# Nanobody design against the toxin RelE

The target was the addiction module toxin RelE from Sphingomonadaceae.

Target sequence: MRQIEWMGSSKEDLMDMPEDVRGVFGHGLYLAQEGQRHTNAKPYGSNIELIERHDGDTYRCIYSVNIGDDIYVLHAFQKKSTSGIAVPKHVKATIDARFKAAKLLAAAKKAQSKQDI

Starting nanobody, numbered sequentially along the chain: QVQLQESGGGLVQAGGSLRLSCAASGRTFRFYNMGWFRQAPGKEREFVAAINRNGDITYDADSVKGRFAISRDNAKNTVYLQMNSLKPEDTAVYYCAADFMSSLSIRAEDYDYWGQGTQVTVSS

Here is the predicted structure of the unmutated complex.
Amino acid sequence: MRQIEWMGSSKEDLMDMPEDVRGVFGHGLYLAQEGQRHTNAKPYGSNIELIERHDGDTYRCIYSVNIGDDIYVLHAFQKKSTSGIAVPKHVKATIDARFKAAKLLAAAKKAQSKQDI
Amino acid sequence: QVQLQESGGGLVQAGGSLRLSCAASGRTFRFYNMGWFRQAPGKEREFVAAINRNGDITYDADSVKGRFAISRDNAKNTVYLQMNSLKPEDTAVYYCAADFMSSLSIRAEDYDYWGQGTQVTVSS
Repeated sequence: MRQIEWMGSSKEDLMDMPEDVRGVFGHGLYLAQEGQRHTNAKPYGSNIELIERHDGDTYRCIYSVNIGDDIYVLHAFQKKSTSGIAVPKHVKATIDARFKAAKLLAAAKKAQSKQDI
Repeated sequence: QVQLQESGGGLVQAGGSLRLSCAASGRTFRFYNMGWFRQAPGKEREFVAAINRNGDITYDADSVKGRFAISRDNAKNTVYLQMNSLKPEDTAVYYCAADFMSSLSIRAEDYDYWGQGTQVTVSS
């Protein structure tokens, strides 16, 4: 089964969300581990985005299934209902930085796996 | 958030058996790996056993291997620790811990939520 790799503070950020939101995102990540996709999942470049609305706020979780053999959670964040639809530049920068870090981690894990054979 | 409550601790003779339970609140229990840890007086908290979300992978500490078995019932939001062939050195406060959607871990610092603990005392 593919494992969940939490990049940066993504786990802590998701754990701060309401329990109902954590449940929806947990289910979406579980489906990803099984090679499936939540019906509410949307493309986000080469990655996947889960979106959940709760009490007038919007929560998002960005993860990758195309980096190595695992599921990499890049960012989880809240977007207040008064904000526009666009992802703020600092959020995009966070996702991009963690995507690069995830590729490096996956490459390191692959190199270690060959040494352990 | 998730609240964990251990039960089933107590006083038992060496060689005896005890079964600990840990009840979890909320509707997201199935997304958590679960672990048991213990702490004897004057010692650091140590790993005992862990079980993944599906219950198909378990880790046991070497000191308890073959004597203790972790299990879970996701329908009842409960994780168990069956303790057999108890020894005085098993005397400790036993803690239940939960870890959201991660690789199964034996490290206490990887666990997100903790119970209050239940005392297990093994007399010689």

All structures and binding effects here are computational predictions that experiments would have to confirm.

## Polar contacts of CDR2 and CDR3

Arg53His+Ser102Glu was predicted to weaken binding to the target. In the parent sequence, here the starting nanobody, Arg53 in CDR2 hydrogen-bonded to target Gln33, and Ser102 in CDR3 to target Trp6 and Lys11. The variant could not be placed reliably, so neither substitution could be singled out, and both were dropped.

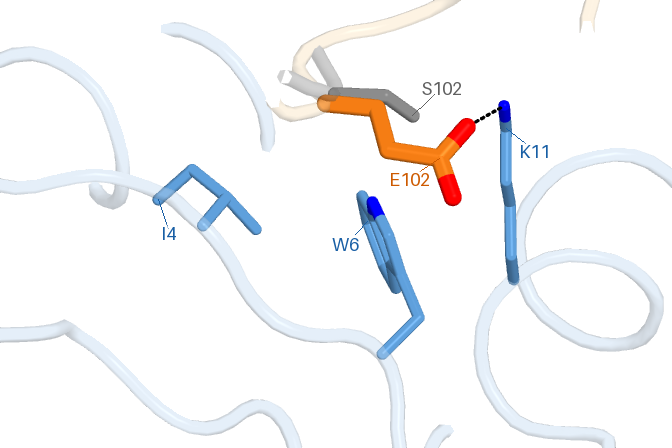
Ser102Glu near target Ile4, Trp6 and Lys11, with the old side chain gray, the new one orange and target residues blue. In every panel, a dashed line is a polar contact in that particular model; some don't hold up in repeat predictions, and the text doesn't count them.

For the Asp112Arg variant, the computed strength of binding shrank. Asp112 in CDR3 had formed a salt bridge with target Lys11. Arginine still touched target Met15 but paired with target Asp16 instead, and the binder's Gln1 lost its hydrogen bond to target Arg22. A positive charge beside Lys11 was probably unfavorable, and Asp112 stayed.

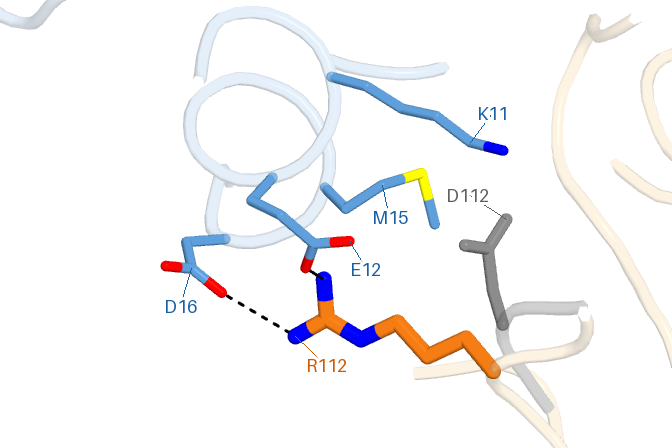
Asp112Arg near target Lys11, Glu12, Met15 and Asp16.

The Ser103His variant seemed, in the model, to bind about as strongly as the parent sequence. This CDR3 position exchanged a hydrogen bond to target Gln3 for packing against it, while the binder's Thr28 gained a backbone hydrogen bond to target Glu19. The trade appeared even, and serine was retained.

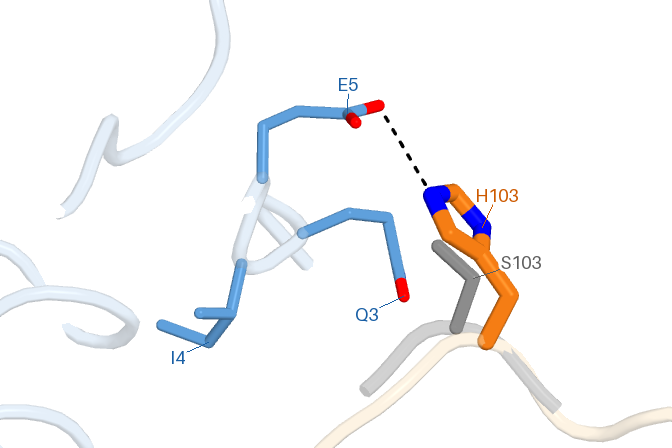
Ser103His near target Gln3, Ile4 and Glu5.

## The aromatic residues and their surroundings

Phe31Tyr+Ser103Phe was flagged for a large predicted loss of affinity. Phe31 in CDR1 had lain against Gly23, Gly26 and His27 on a target helix, and Ser103 had bonded to target Gln3. No dependable pose emerged. Added bulk at either site might have been responsible, and the pair was discarded.

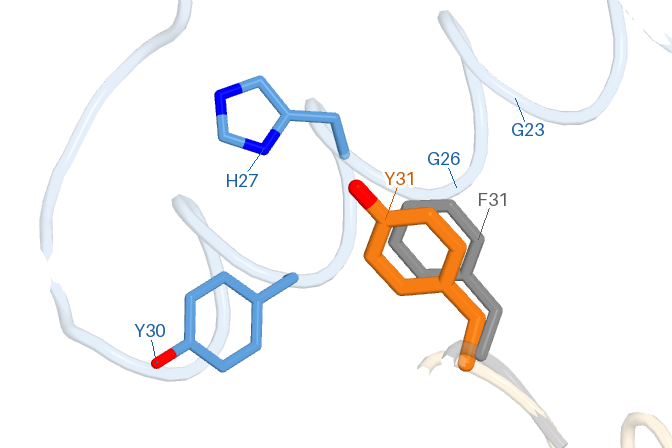
Phe31Tyr, with the variant laid onto the earlier design's pose, near target Gly23, Gly26, His27 and Tyr30.

Upon Asp112Ser+Tyr113Pro, the complex was predicted to form about as readily as before. Both CDR3 positions let go of target Met15, and the Asp112 salt bridge disappeared, as did the binder's hydrogen bonds from Gln1 to target Arg22 and from the Phe100 backbone to target Lys11. The contacts did not explain this tolerance, but it suggested that the salt bridge was dispensable. The parent sequence was kept.

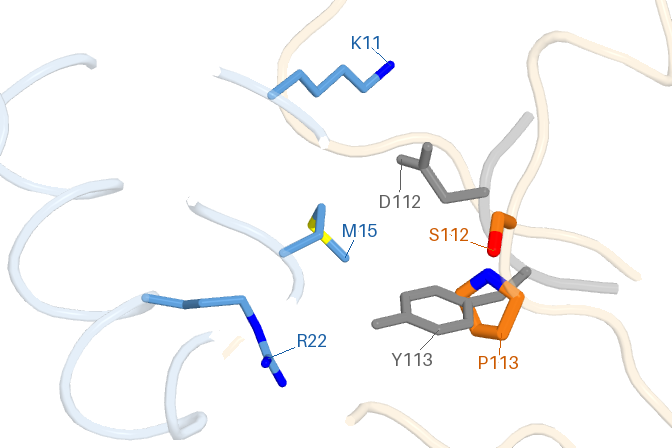
Asp112Ser+Tyr113Pro near target Lys11, Met15 and Arg22.

With Tyr32Trp+Asn54Leu, predicted affinity was neither appreciably raised nor lowered. Tryptophan preserved the CDR1 packing on target Met15. In CDR2, leucine settled against target Met1 and Tyr30, which asparagine had only grazed, and the binder's Phe31 also reached Tyr30. Hydrogen bonds from the binder's Gln1 and Ser103 were lost, perhaps offsetting this packing. Neither substitution was adopted.

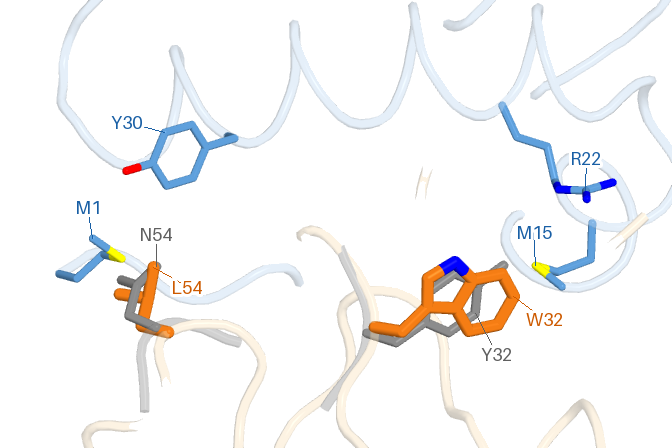
Tyr32Trp+Asn54Leu near target Met1, Met15, Arg22 and Tyr30.

## The target helix from Glu19 to Gln33

Phe31Leu+Ser103Asn strengthened predicted binding. Leucine kept the contacts with target Gly23 and Gly26 but gave up His27, while asparagine packed against target Gln3 in place of serine's hydrogen bond. Glycines leave a helix backbone exposed, and a compact aliphatic group may have fitted there well, although the credit could not be divided. This variant became the parent sequence.

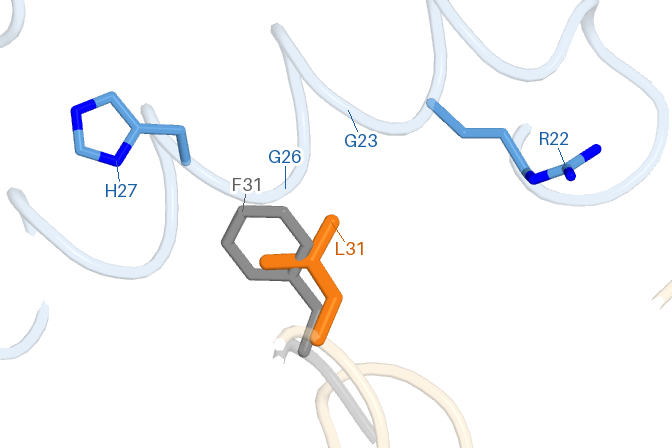
Phe31Leu near target Arg22, Gly23, Gly26 and His27.

For Leu31Phe+Arg53Gly, the modelled strength of binding fell. Phenylalanine recovered its contact with target His27, but glycine had no side chain to bond with target Gln33. Either the returning ring or the missing bond could have been costly, and the parent sequence stood.

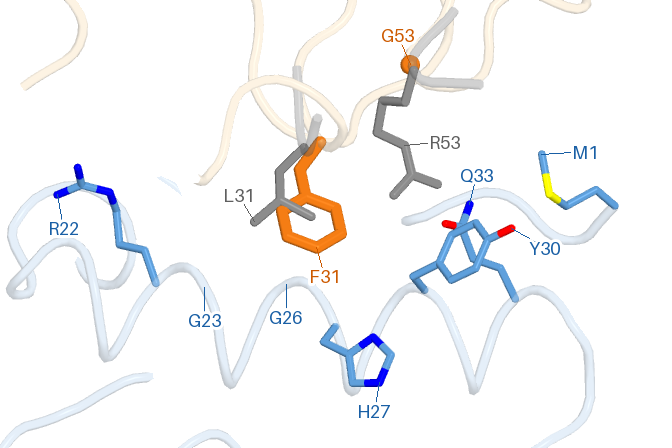
Leu31Phe+Arg53Gly near target Gly23, Gly26, His27, Tyr30 and Gln33.

The Arg53Tyr+Met101Ile variant appeared to bind less strongly than the parent sequence in the prediction. Tyrosine packed on target Tyr30 without arginine's bond to Gln33. In CDR3, isoleucine kept methionine's backbone bond to target Trp6 and its packing on Gly26, Leu29 and Tyr30, and also pressed on Trp6. Its neighbors shifted: Phe100 left target Trp6 and met Arg22, and Ser102 lost target Lys11. Despite new backbone bonds elsewhere, this rearrangement may have been harmful, and the variant was set aside.

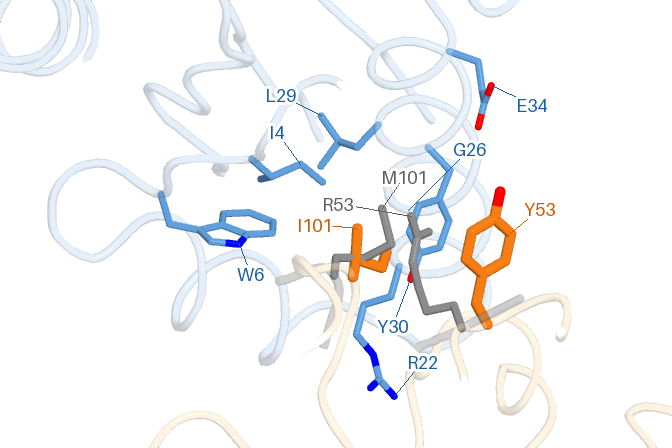
Arg53Tyr+Met101Ile near target Trp6, Gly26, Leu29 and Tyr30.

Thr28Gln+Tyr32Asp carried a large expected loss of affinity. In CDR1, Thr28 had rested on target Glu19, while Tyr32 only brushed target Met15 and Arg22 in this parent sequence. The variant had no reliable pose, leaving the cause unclear, and was not kept.

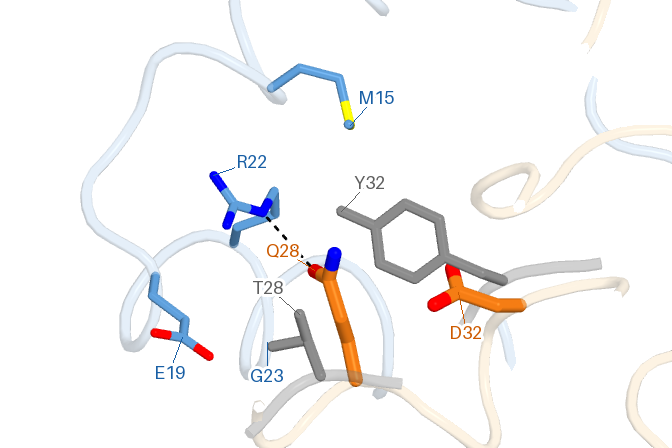
Thr28Gln+Tyr32Asp near target Met15, Glu19, Arg22 and Gly23.

Upon Arg53Tyr alone, the modelled complex formed more readily. Tyrosine hydrogen-bonded to target Gln33, as arginine had, and also packed on target Tyr30, a dual role suited to a ring bearing a hydroxyl. The binder's Phe100 gained contact with target Arg22, and Met101 with target Ile4. By inference, Met101Ile had been the liability in the earlier pair, perhaps because a branched side chain fitted less well than flexible methionine. Tyr53 was carried forward.

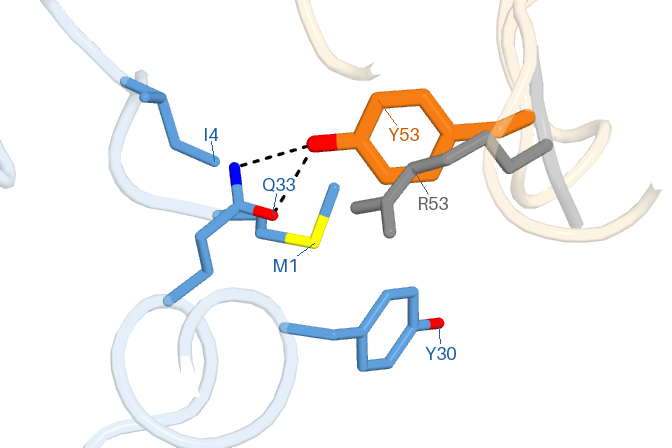
Arg53Tyr near target Met1, Ile4, Tyr30 and Gln33.

With Tyr53Trp+Met101Pro, predicted affinity was sharply lowered. Tryptophan packed on target His27 and Tyr30 but made no bond to Gln33. Proline touched target Trp6, Leu14 and Gly26, yet lost Ile4, Leu29, Tyr30 and the backbone bond to Trp6, consistent with its lack of an amide hydrogen. The binder's Phe100 and Ser102 also lost their bonds to target Lys11. Distortion of CDR3 was plausible, though not isolated, and both substitutions were rejected.

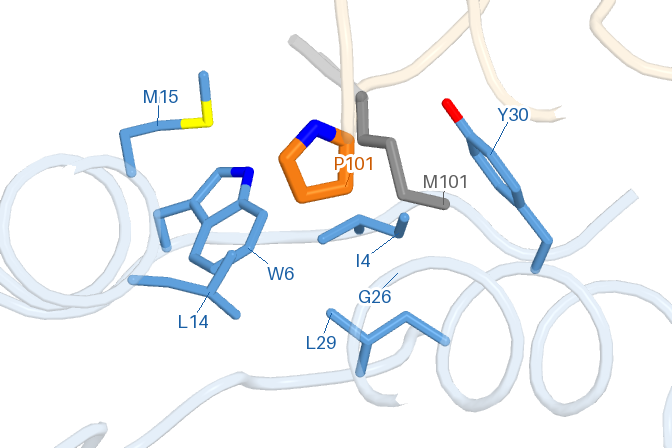
Met101Pro near target Trp6, Leu14, Gly26, Leu29 and Tyr30.

## The rim of the interface

Arg27Asn+Asn103His was predicted to strengthen binding. Asn27 in CDR1 kept the backbone bond to target Glu19 and added a hydrogen bond to Asp20. His103 still packed on target Gln3 and now bonded to Glu5 on the same strand. The binder's Thr28 gained a bond to target Glu19, while Met101 left target Ile4. Hydrogen-bond donors plausibly suited these acidic patches, although histidine at 103 had made little difference in the starting sequence. Both substitutions entered the parent sequence.

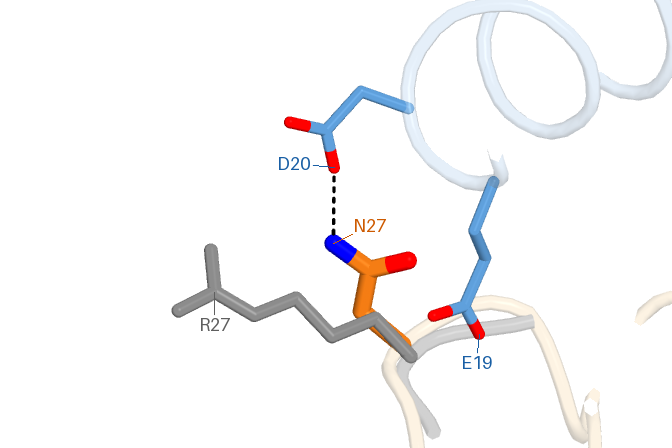
Arg27Asn near target Glu19 and Asp20.

For the Asn54His+Tyr113Phe variant, the computed strength of binding grew. Asn54 had simply packed on target Tyr30, whereas histidine also hydrogen-bonded to it and reached target Met1. Phe113 touched target Met15 just as tyrosine had. The new contacts pointed toward histidine's polar ring, but neither substitution was tested alone. Both were carried forward.

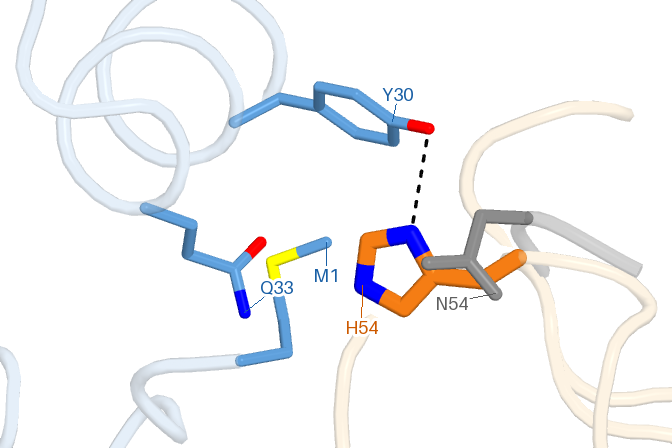
Asn54His near target Met1, Tyr30 and Gln33.

## The patch around target Met15

The Phe100Ile variant seemed, by prediction, to bind far less strongly than the parent sequence. Phe100 in CDR3 had spanned target Trp6, Leu14, Met15 and Arg22, and isoleucine yielded no trustworthy pose. Hydrophobicity alone was apparently insufficient without the ring's breadth, so phenylalanine stayed.

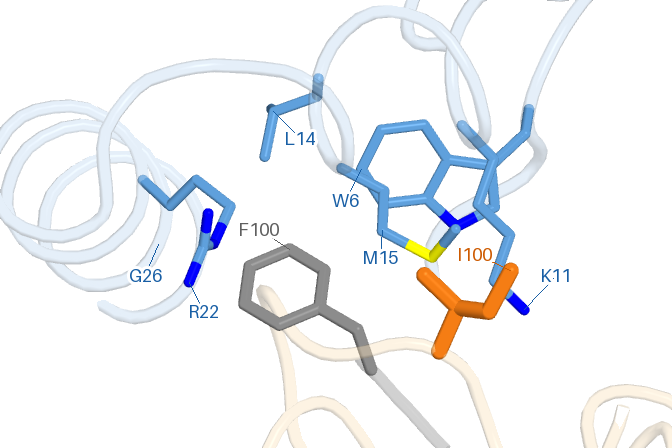
Phe100Ile near target Trp6, Lys11, Leu14, Met15, Arg22 and Gly26.

Tyr32Asp was flagged for a severe predicted loss of affinity. Tyr32 now packed on target Met15 and hydrogen-bonded to Arg22, whereas the aspartate variant could not be positioned with confidence. A short, charged side chain probably could not replace the ring, even near an arginine, which might also explain the Thr28Gln+Tyr32Asp result. Tyrosine was retained.

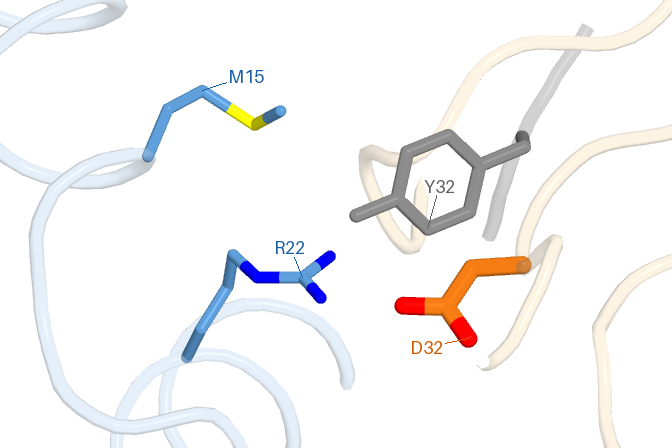
Tyr32Asp near target Met15 and Arg22.

Upon Tyr32Leu+Asp110Tyr, the complex was expected to form much less readily. Leucine lost tyrosine's hold on target Met15 and Arg22. Asp110 in CDR3 had hardly touched target Lys11, and its replacement made no lasting contact. The binder's Thr28 also released target Glu19, and Asp112 left target Met15. Losing the ring at 32 was the likelier cause, though unproven, and the variant was dropped.

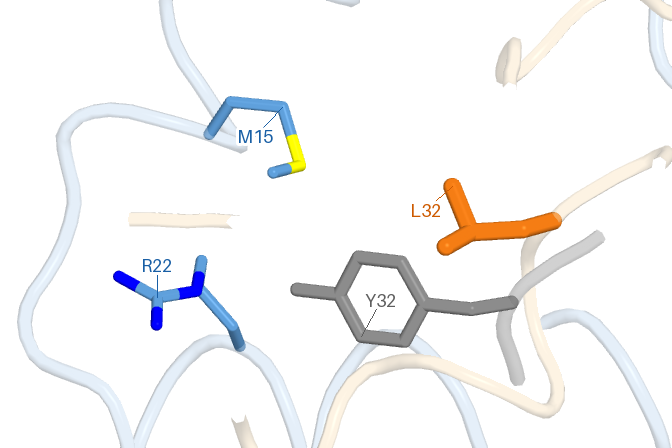
Tyr32Leu near target Met15 and Arg22.

## The whole interface

The best design combined Arg27Asn, Phe31Leu, Arg53Tyr, Asn54His, Ser103His and Tyr113Phe. It had a confidently modelled interface and was predicted to bind far better than the starting nanobody.

Final sequence: QVQLQESGGGLVQAGGSLRLSCAASGNTFRLYNMGWFRQAPGKEREFVAAINYHGDITYDADSVKGRFAISRDNAKNTVYLQMNSLKPEDTAVYYCAADFMSHLSIRAEDYDFWGQGTQVTVSS

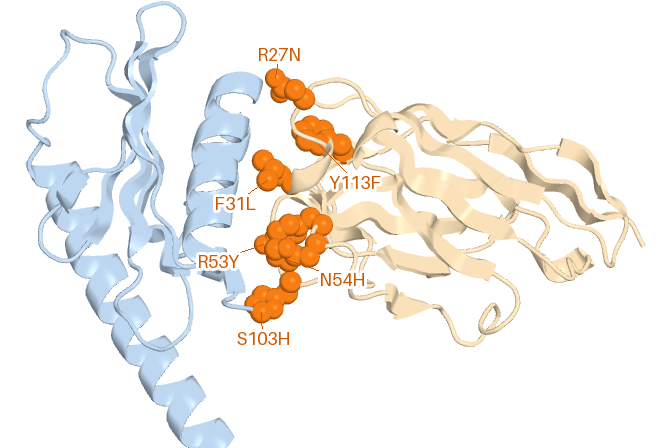
The whole final complex, with the target pale blue, the binder pale orange and side chains that differ from the start as orange spheres.

The predictions favored an aromatic and hydrophobic core in the binder: Phe100 across target Trp6, Leu14, Met15 and Arg22, and a large aromatic residue at 32 beside target Met15. Met101 completed it, covering target Gly26, Leu29 and Tyr30 with its backbone bonded to Trp6. Around this core they favored Tyr53, which engaged both target Tyr30 and Gln33. With support only from paired substitutions, they also favored compact Leu31 over target Gly26, His54 at target Tyr30, and the polar Asn27 and His103 near target Glu19 and Glu5.

They disfavored isoleucine at binder position 100, aspartate at 32, and arginine at 112 beside target Lys11. Less directly, they argued against leucine at 32, branching or proline at 101, and changes at 53 that gave up the bond to target Gln33.